# A minibinder for a bacterial NUDIX hydrolase

The target is a bacterial NUDIX hydrolase: MQPYQESLFPVSIKGIVQISDKILLLKNEREEWELPGGKLEKGETPEECLIREMYEETQIASSVQGIIDAWLYRIGAKEILIVTYLMKVEPASSQTIKVSHEHKEIGMFSLNEIAELNMPMGYKTSIGRAVGRVINPV

The starting design is a 65-residue minibinder: DDLADPDDPDYQVLRLALQMAGGGEVPIKPSPESRALADRILSDLARENRDAYDAFIAALAKKAQ

Folding the sequences together gives this model.
Amino acid sequence: MQPYQESLFPVSIKGIVQISDKILLLKNEREEWELPGGKLEKGETPEECLIREMYEETQIASSVQGIIDAWLYRIGAKEILIVTYLMKVEPASSQTIKVSHEHKEIGMFSLNEIAELNMPMGYKTSIGRAVGRVINPV
Amino acid sequence: DDLADPDDPDYQVLRLALQMAGGGEVPIKPSPESRALADRILSDLARENRDAYDAFIAALAKKAQ
């Protein structure tokens, strides 16, 4: 029995981008919606990872506004540590959102639409937390 | 084999979070870089979103049982 040696957990850094009351999501190869972001690389800060991943996946220039949550995402026998941040998008970048060659479809969804999406509940929970912070900016 | 490098910062952040939550066996000694990253993430979360921090720690503690 060696659960820690067999239960290695990559860290994935995910970003929430809201534009005009809609959240930016990407569709993966499993036909599920997910937040933009990816695996934290050696030597990167989470902010550097997110800015890099956001540009790679959507060609959006962005910055990090704050941390939203952390949670364990279980996919079968695999677990991933998700750390979620709220992001800010440069206005000019939002005009030319493009999917990367990583072949994820791009979508912009309202909160009501997100409730019905084929998407893990953990992401939906993170988005709910983030929207509460955006709606109350003062 | 298929397992991630135990010294990888990704892995060390999770191991430190599990250790801090009282989550079981003492893991492989983390690098100073991985410890600093874990401390920063947990500290930022506790400061900026206490309810989310508490939920995460509770989930880690429950998993360790």

All structures and effects described here come from computation, and none has been measured.

The binder starts out resting mainly on two helices. In the first, L37, I41 and L45 cover target P46, V83 and I67, R40 pairs with target E47, and E48 and the adjoining N49 hydrogen-bond to the target backbone at I67 and I68. In the second, A52 sits against target D69 and R129, F56 against A70, W71 and L81, and K63 pairs with E79. The binder's opening loop and first strand touch target L8 to V11.

## 1. E48I and A52S

Together, E48I and A52S are expected to reduce affinity sharply. No reliable binding mode emerges. Isoleucine cannot reproduce the side-chain hydrogen bond from binder E48 to the backbone of target I67, and serine adds a hydroxyl where A52 fits against target D69 and R129. Either could be responsible.

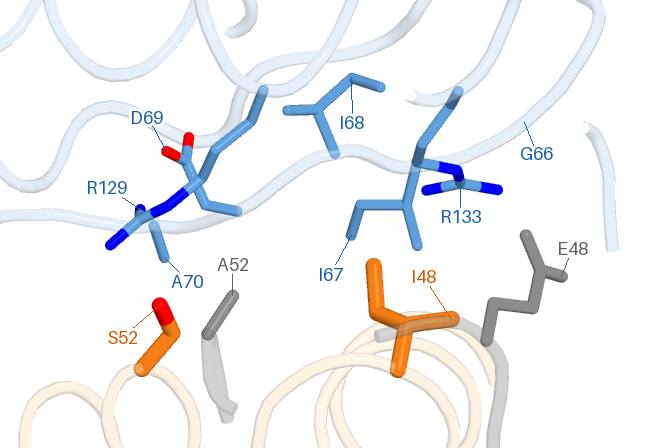
E48I and A52S near target I67, D69 and R129, with old side chains gray, new ones orange and target residues blue. Each close-up shows one of several predicted models, with close polar atoms joined by dashes; the text follows the consensus of the predictions, so the two can differ.

## 2. P9A and E25Q

P9A with E25Q is predicted to be neutral. The binder settles somewhat differently, but its loop residue 9 makes no lasting contact in either form, and E25, in the second strand, gives up only a glancing touch on target M1 and Y4. The starting design is kept.

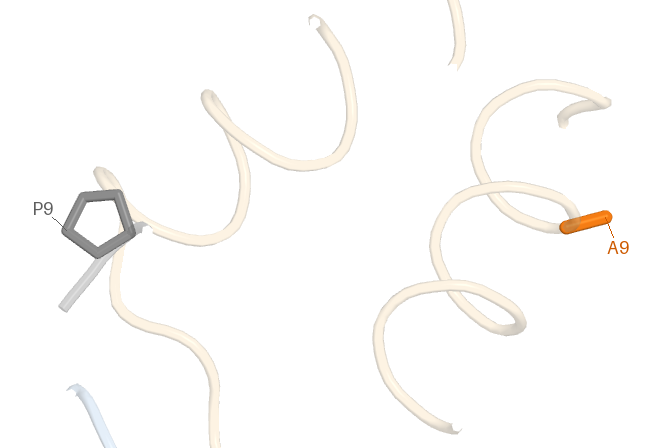
P9A, with the old binder laid onto the new pose and no target residue close enough to draw.

## 3. D10S and L18A

With D10S and L18A, predicted affinity holds level. Binder position 10 leaves target P10 and V11, and position 18 loses a faint contact with F9. As the binder repositions, its V13 and A17 reach target F9 and its L16 replaces L60 against target L72, perhaps compensating. Neither change is kept.

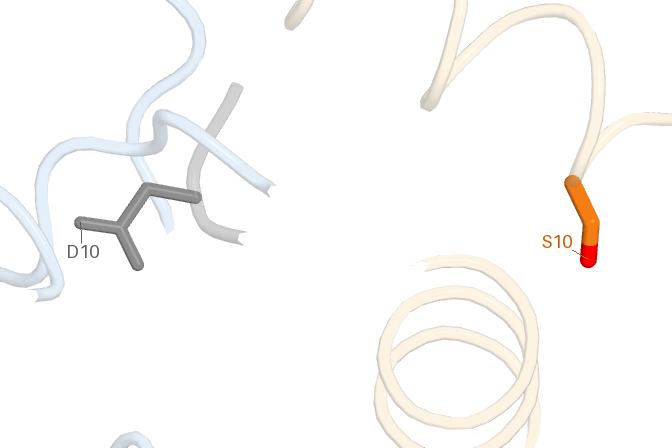
D10S, with the old binder laid onto the new pose and no target residue within drawing range.

## 4. A17K, Q19R and D54R

The variant carrying A17K, Q19R and D54R comes out ahead in the prediction. Binder positions 17 and 19, previously unengaged in the first strand, now lie against target Y4, whose ring suits the long stems of lysine and arginine. R54, in the second helix, stays clear of the target. The binder also moves, and its D1 and D2 form salt bridges with target R30 and K14. The credit cannot be divided, and all three changes enter the working design.

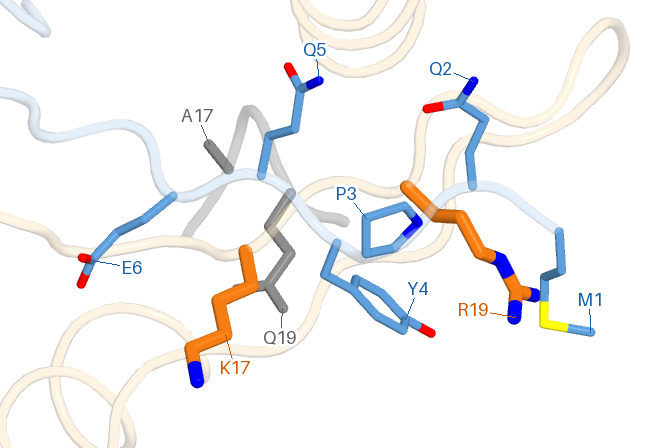
Q19R and A17K beside target M1 to E6, with the old binder laid onto the new pose.

## 5. A4Y, R40Y and A52R

Combining A4Y, R40Y and A52R is predicted to be strongly deleterious, leaving the binder without a dependable placement. Tyrosine cannot replace the salt bridge from binder R40 to target E47. The other changes put bulk where alanines lie against target K39 and R129, and the new arginine may also repel R129.

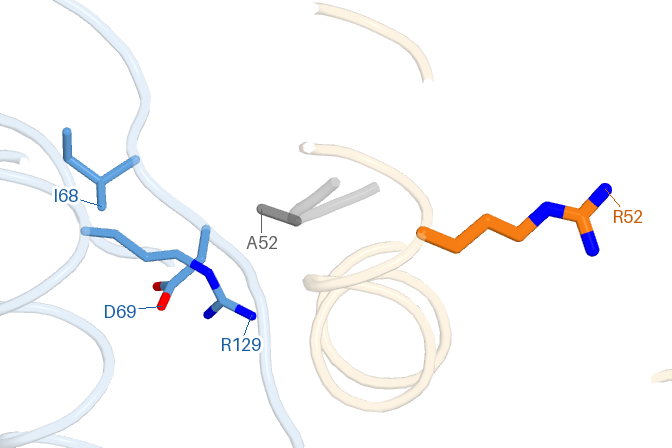
A52R near target I68, D69 and R129, with the variant laid onto the earlier design's pose.

## 6. Q12I, L16I and F56Y

Q12I, L16I and F56Y give what is expected to be a much weaker binder. In the working design, loop residue Q12 pairs its backbone with target L40 and touches E41 and K42. I12 pairs with target V11 instead, and the binder's D10 loses its backbone bond to K42. Binder I16 preserves the contacts with target S7 and F9, while Y56 loses target L72. A displaced loop, or a hydroxyl on a nonpolar patch, could explain the drop.

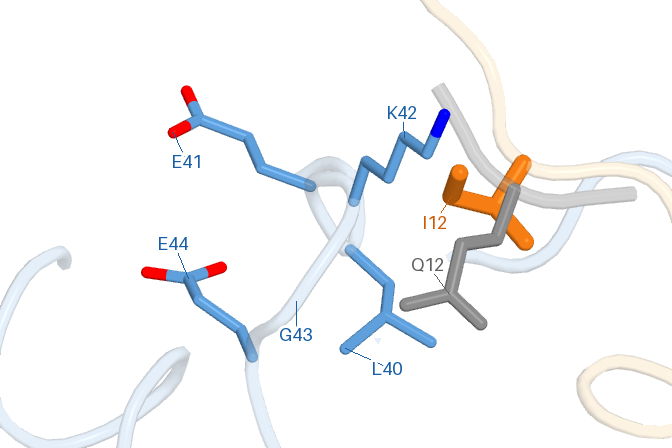
Q12I beside target L40 to E44.

## 7. D2L and N49F

Predicted affinity decreases steeply with D2L and N49F, and the complex no longer takes a well-defined form. Binder D2 had paired with target K14 and hydrogen-bonded to Y123, while N49, between the helices, bonded to the backbone of target I68. Nonpolar side chains can supply none of these interactions.

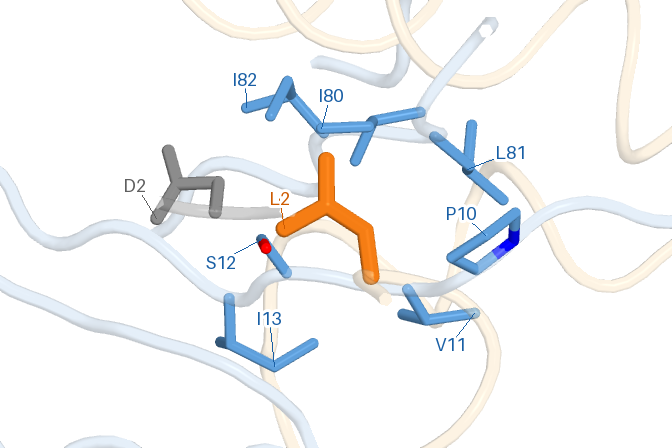
D2L near target P10 to I13 and I80 to I82, with the variant laid onto the earlier design's pose.

## 8. D1W, K17N and L37N

The variant with D1W, K17N and L37N comes out far behind in the prediction. Binder W1 forfeits the salt bridge to target R30, and neighbouring D2 loses target K14. N17 trades target Y4 for a hydrogen bond to E6, and N37, in the first helix, leaves target L40 for P46 and the E44 backbone. The new hydrogen bonds apparently do not repay the lost packing and charge pairs.

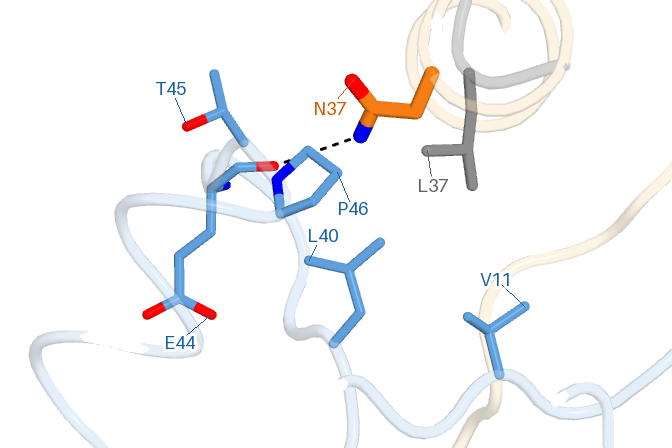
L37N among target V11, L40, E44 and P46.

## 9. L3A and D10L

L3A and D10L are together expected to reduce affinity. Alanine falls short of target I75 and I80, which binder L3 covered, and position 10 loses its backbone bond to target K42. The binder shifts, and the salt bridges to target R30 and K14 open, suggesting that the opening loop has lost its anchors.

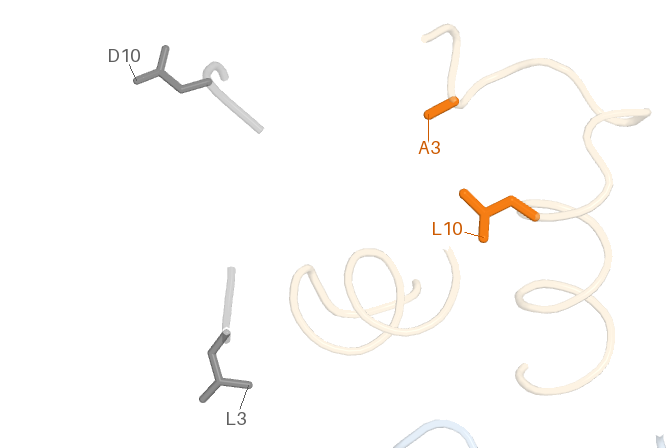
L3A and D10L, with the old binder laid onto the new pose and no target residue near enough to show.

## 10. L16M, L45E and A52E

A large loss of affinity is predicted for L16M, L45E and A52E. No credible arrangement of the complex is found. Methionine is a mild substitute for binder L16 against target F9. The glutamates are likelier causes, since both helix positions adjoin negatively charged target D69, and L45 also covered target I67.

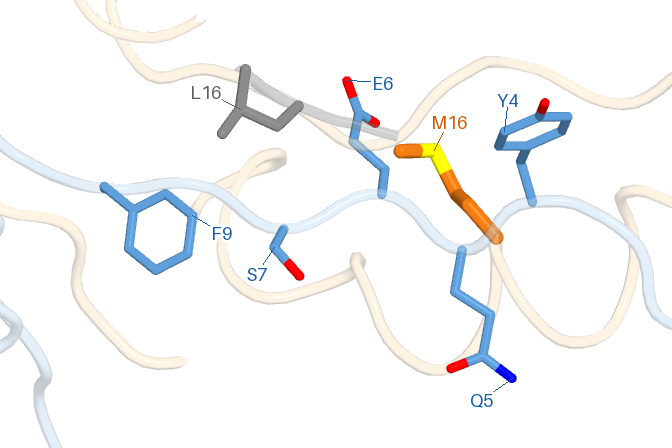
L16M near target Y4 to S7 and F9, with the variant laid onto the earlier design's pose.

## 11. P6V and G22P

P6V with G22P is expected to enhance affinity. Binder V6 reaches target P10, a nonpolar contact the proline lacked. P22 stays off the target, though it may stiffen the loop after the first strand. Along that strand, R15 gains a salt bridge to target E6, which K17 now also touches. Both changes join the working design.

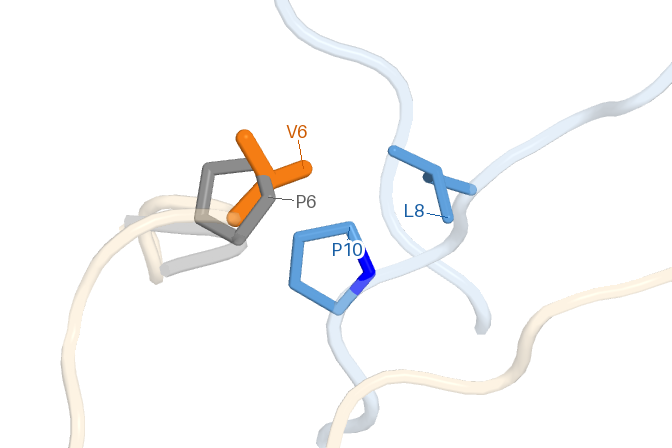
P6V beside target L8 and P10.

## 12. D1R, L14A and N49S

Predicted affinity decreases with D1R, L14A and N49S. The reversed charge at binder position 1 abandons target R30 for E53, landing near the like-charged target R52. Binder A14 and S49 retain their bonds to the backbones of target F9 and I68, but R19 loses target Y4. The smaller side chains may support the binder's fold less well.

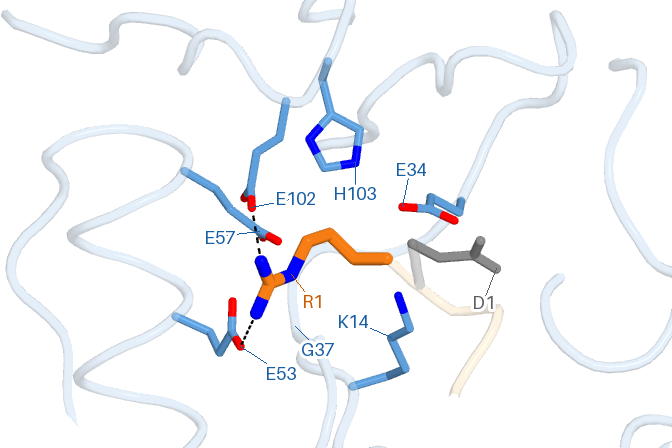
D1R near target K14, E34, E53 and E57.

## 13. L18G and R40K

The pair L18G and R40K is predicted to be deleterious. Binder K40 still bridges to target E47, and G18 still pairs with target Q5. However, the binder's K17, P27 and K29 all come away from target Y4. Glycine favors strands poorly, so it may loosen the hairpin that presents them.

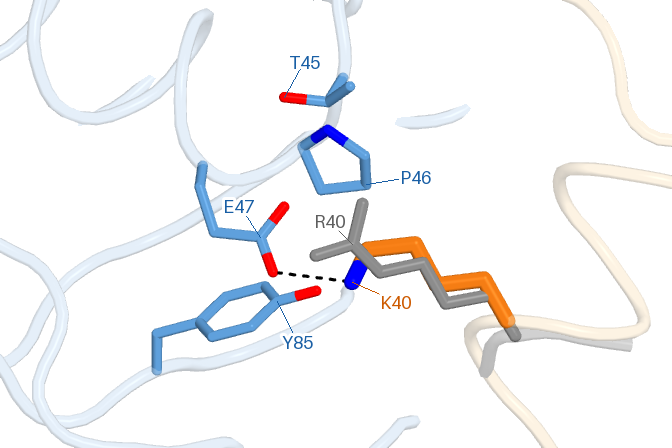
R40K beside target T45, P46, E47 and Y85.

## 14. R19Q and P22G

Restoring two starting residues, through R19Q and P22G, puts the variant behind in the prediction. Binder Q19 still touches target Y4 and adds a hydrogen bond to Q2, while position 22 remains unengaged and P27 loses target Y4. The contacts explain little, but arginine, proline or both appear useful.

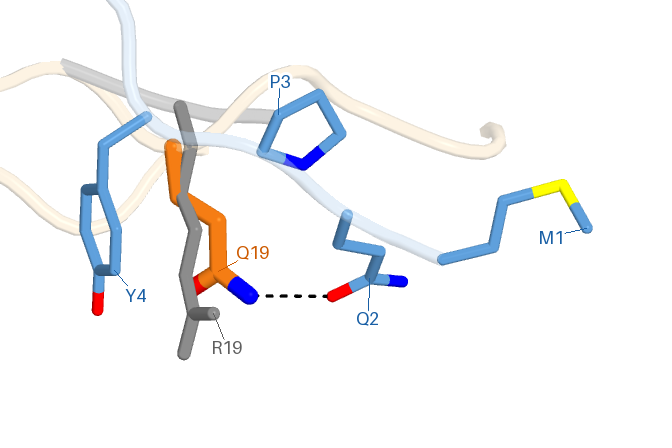
R19Q beside target M1 to Y4.

## 15. E48Q and K63R

E48Q and K63R yield a design expected to be a weaker binder. Binder Q48 keeps its bond to the backbone of target I67. R63 retains target F9 and E79 and adds a hydrogen bond to S7, but approaches target R74. That repulsion may contribute, although the lost charge at position 48 could also matter.

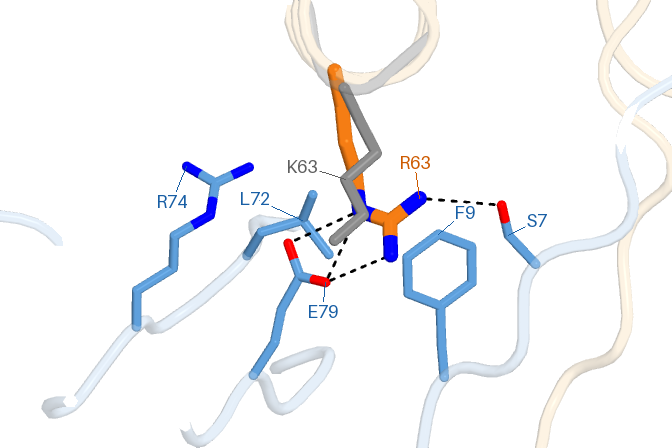
K63R among target S7, F9, L72, R74 and E79.

## 16. D5S, P9N and L14E

Taken together, D5S, P9N and L14E are expected to reduce affinity. Binder S5 cannot keep the salt bridge to target K78, and N9 loses a backbone bond to K42. As the binder rearranges, its E14 pairs with target V11 and L40 instead of F9, suggesting that the strand has slipped out of register.

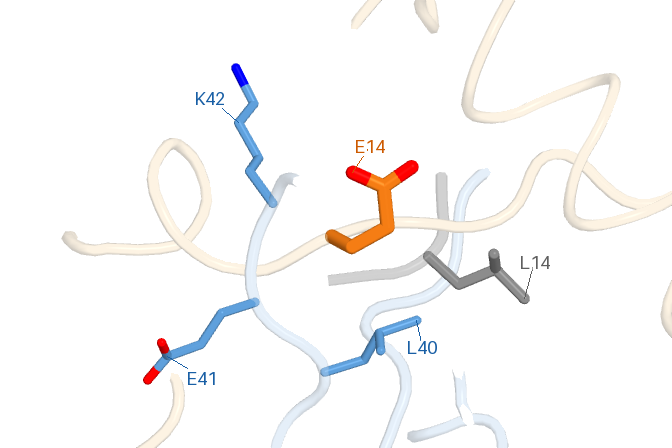
L14E near target L40, E41 and K42, with the old binder laid onto the new pose.

## 17. V13W, K29E and F56T

The prediction places V13W, K29E and F56T far behind the working design. Binder W13 spreads from target L8 onto F9 and P10, but E29, in the second strand, leaves target Y4. Binder T56 bonds to the backbone of target A70 yet no longer reaches L81. These packing losses plausibly outweigh the tryptophan's wider reach.

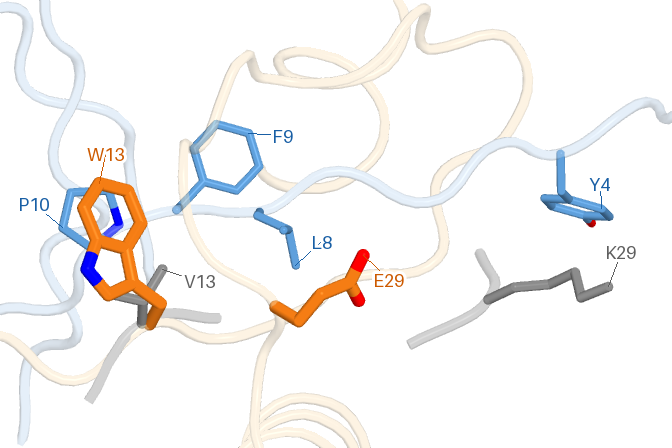
V13W and K29E near target Y4, L8, F9 and P10.

## 18. Q12F and P27D

Predicted affinity increases with Q12F and P27D. Binder F12 gives up the glutamine's hydrogen bonds to target E41 and E44, so these seem dispensable. Unlike isoleucine earlier, it preserves backbone pairing with target L40 and contact with K42. In the second strand, D27 adds a hydrogen bond to target Y4 while still resting against it. Either may drive the gain, and both pass into the working design.

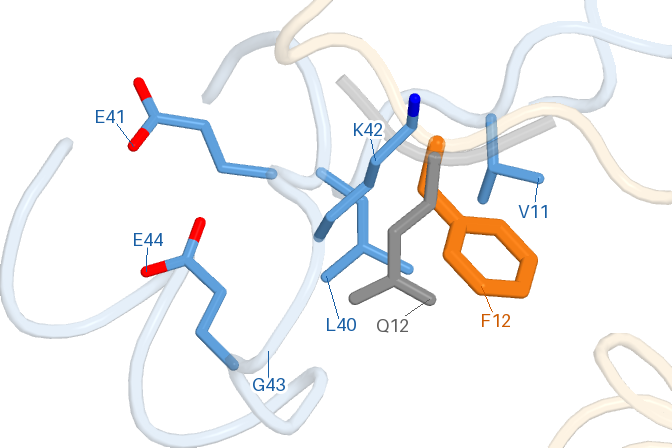
Q12F beside target V11 and L40 to E44.

## 19. D8N and L14K

D8N with L14K is predicted to be severely deleterious. Neutral N8 loses the salt bridge to target K39, and the binder's K14 no longer pairs with target F9. Binder P9 and D10 also release target K42. The loop and the start of the strand seem to peel away together, and the variant is set aside.

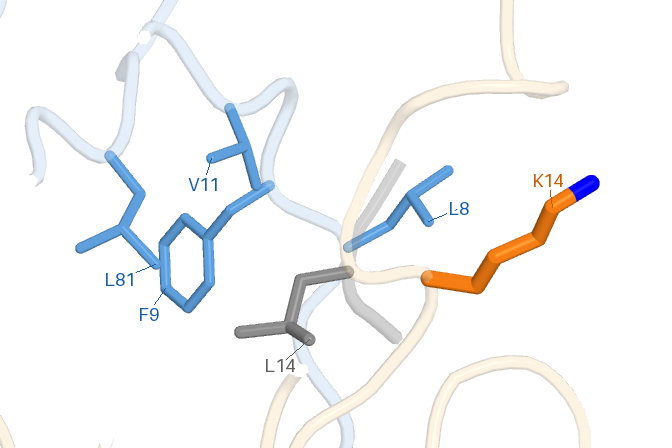
L14K near target L8, F9, V11 and L81.

## What the target favors

The best design is variant 18, which carries P6V, Q12F, A17K, Q19R, G22P, P27D and D54R. Its interface is confidently modelled, and it is expected to bind far more strongly than the starting design.

Its sequence is: DDLADVDDPDYFVLRLKLRMAPGGEVDIKPSPESRALADRILSDLARENRDAYRAFIAALAKKAQ

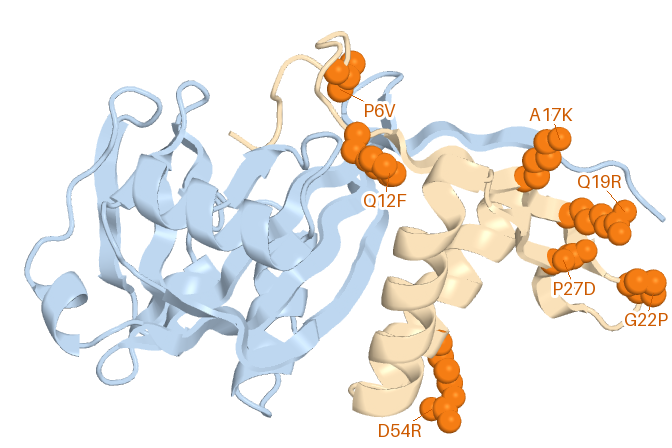
The final complex, with the target pale blue, the binder pale orange and side chains that differ from the start as orange spheres.

Because changes came in groups, individual preferences are inferences. The predictions favor a binder strand whose L14, L16 and L18 pair with the backbone of target F9, S7 and Q5. Leucine suits position 14, where variants with alanine, glutamate or lysine all fall behind, and glycine at 18 is best avoided. Target Y4 appears to want long side chains at binder positions 17, 19 and 29, with a hydrogen-bond acceptor at 27.

In the binder's opening loop, the predictions favor aspartates at 1, 2 and 8, facing target R30, Y123 and K39. They also favor leucine at 3 against target I75, and phenylalanine at 12 against target L40 and K42.

Along the binder's helices, the favored pattern is nonpolar L37, L45 and F56 over target P46, I67 and L81, with small A52 beside target D69 and R129. R40 and K63 supply positive partners for target E47 and E79, while E48 and N49 bond to its exposed backbone. The predictions argue against polar replacements in the nonpolar patches, bulk or charge at position 52, and nonpolar replacements for the residues that make these salt bridges and hydrogen bonds.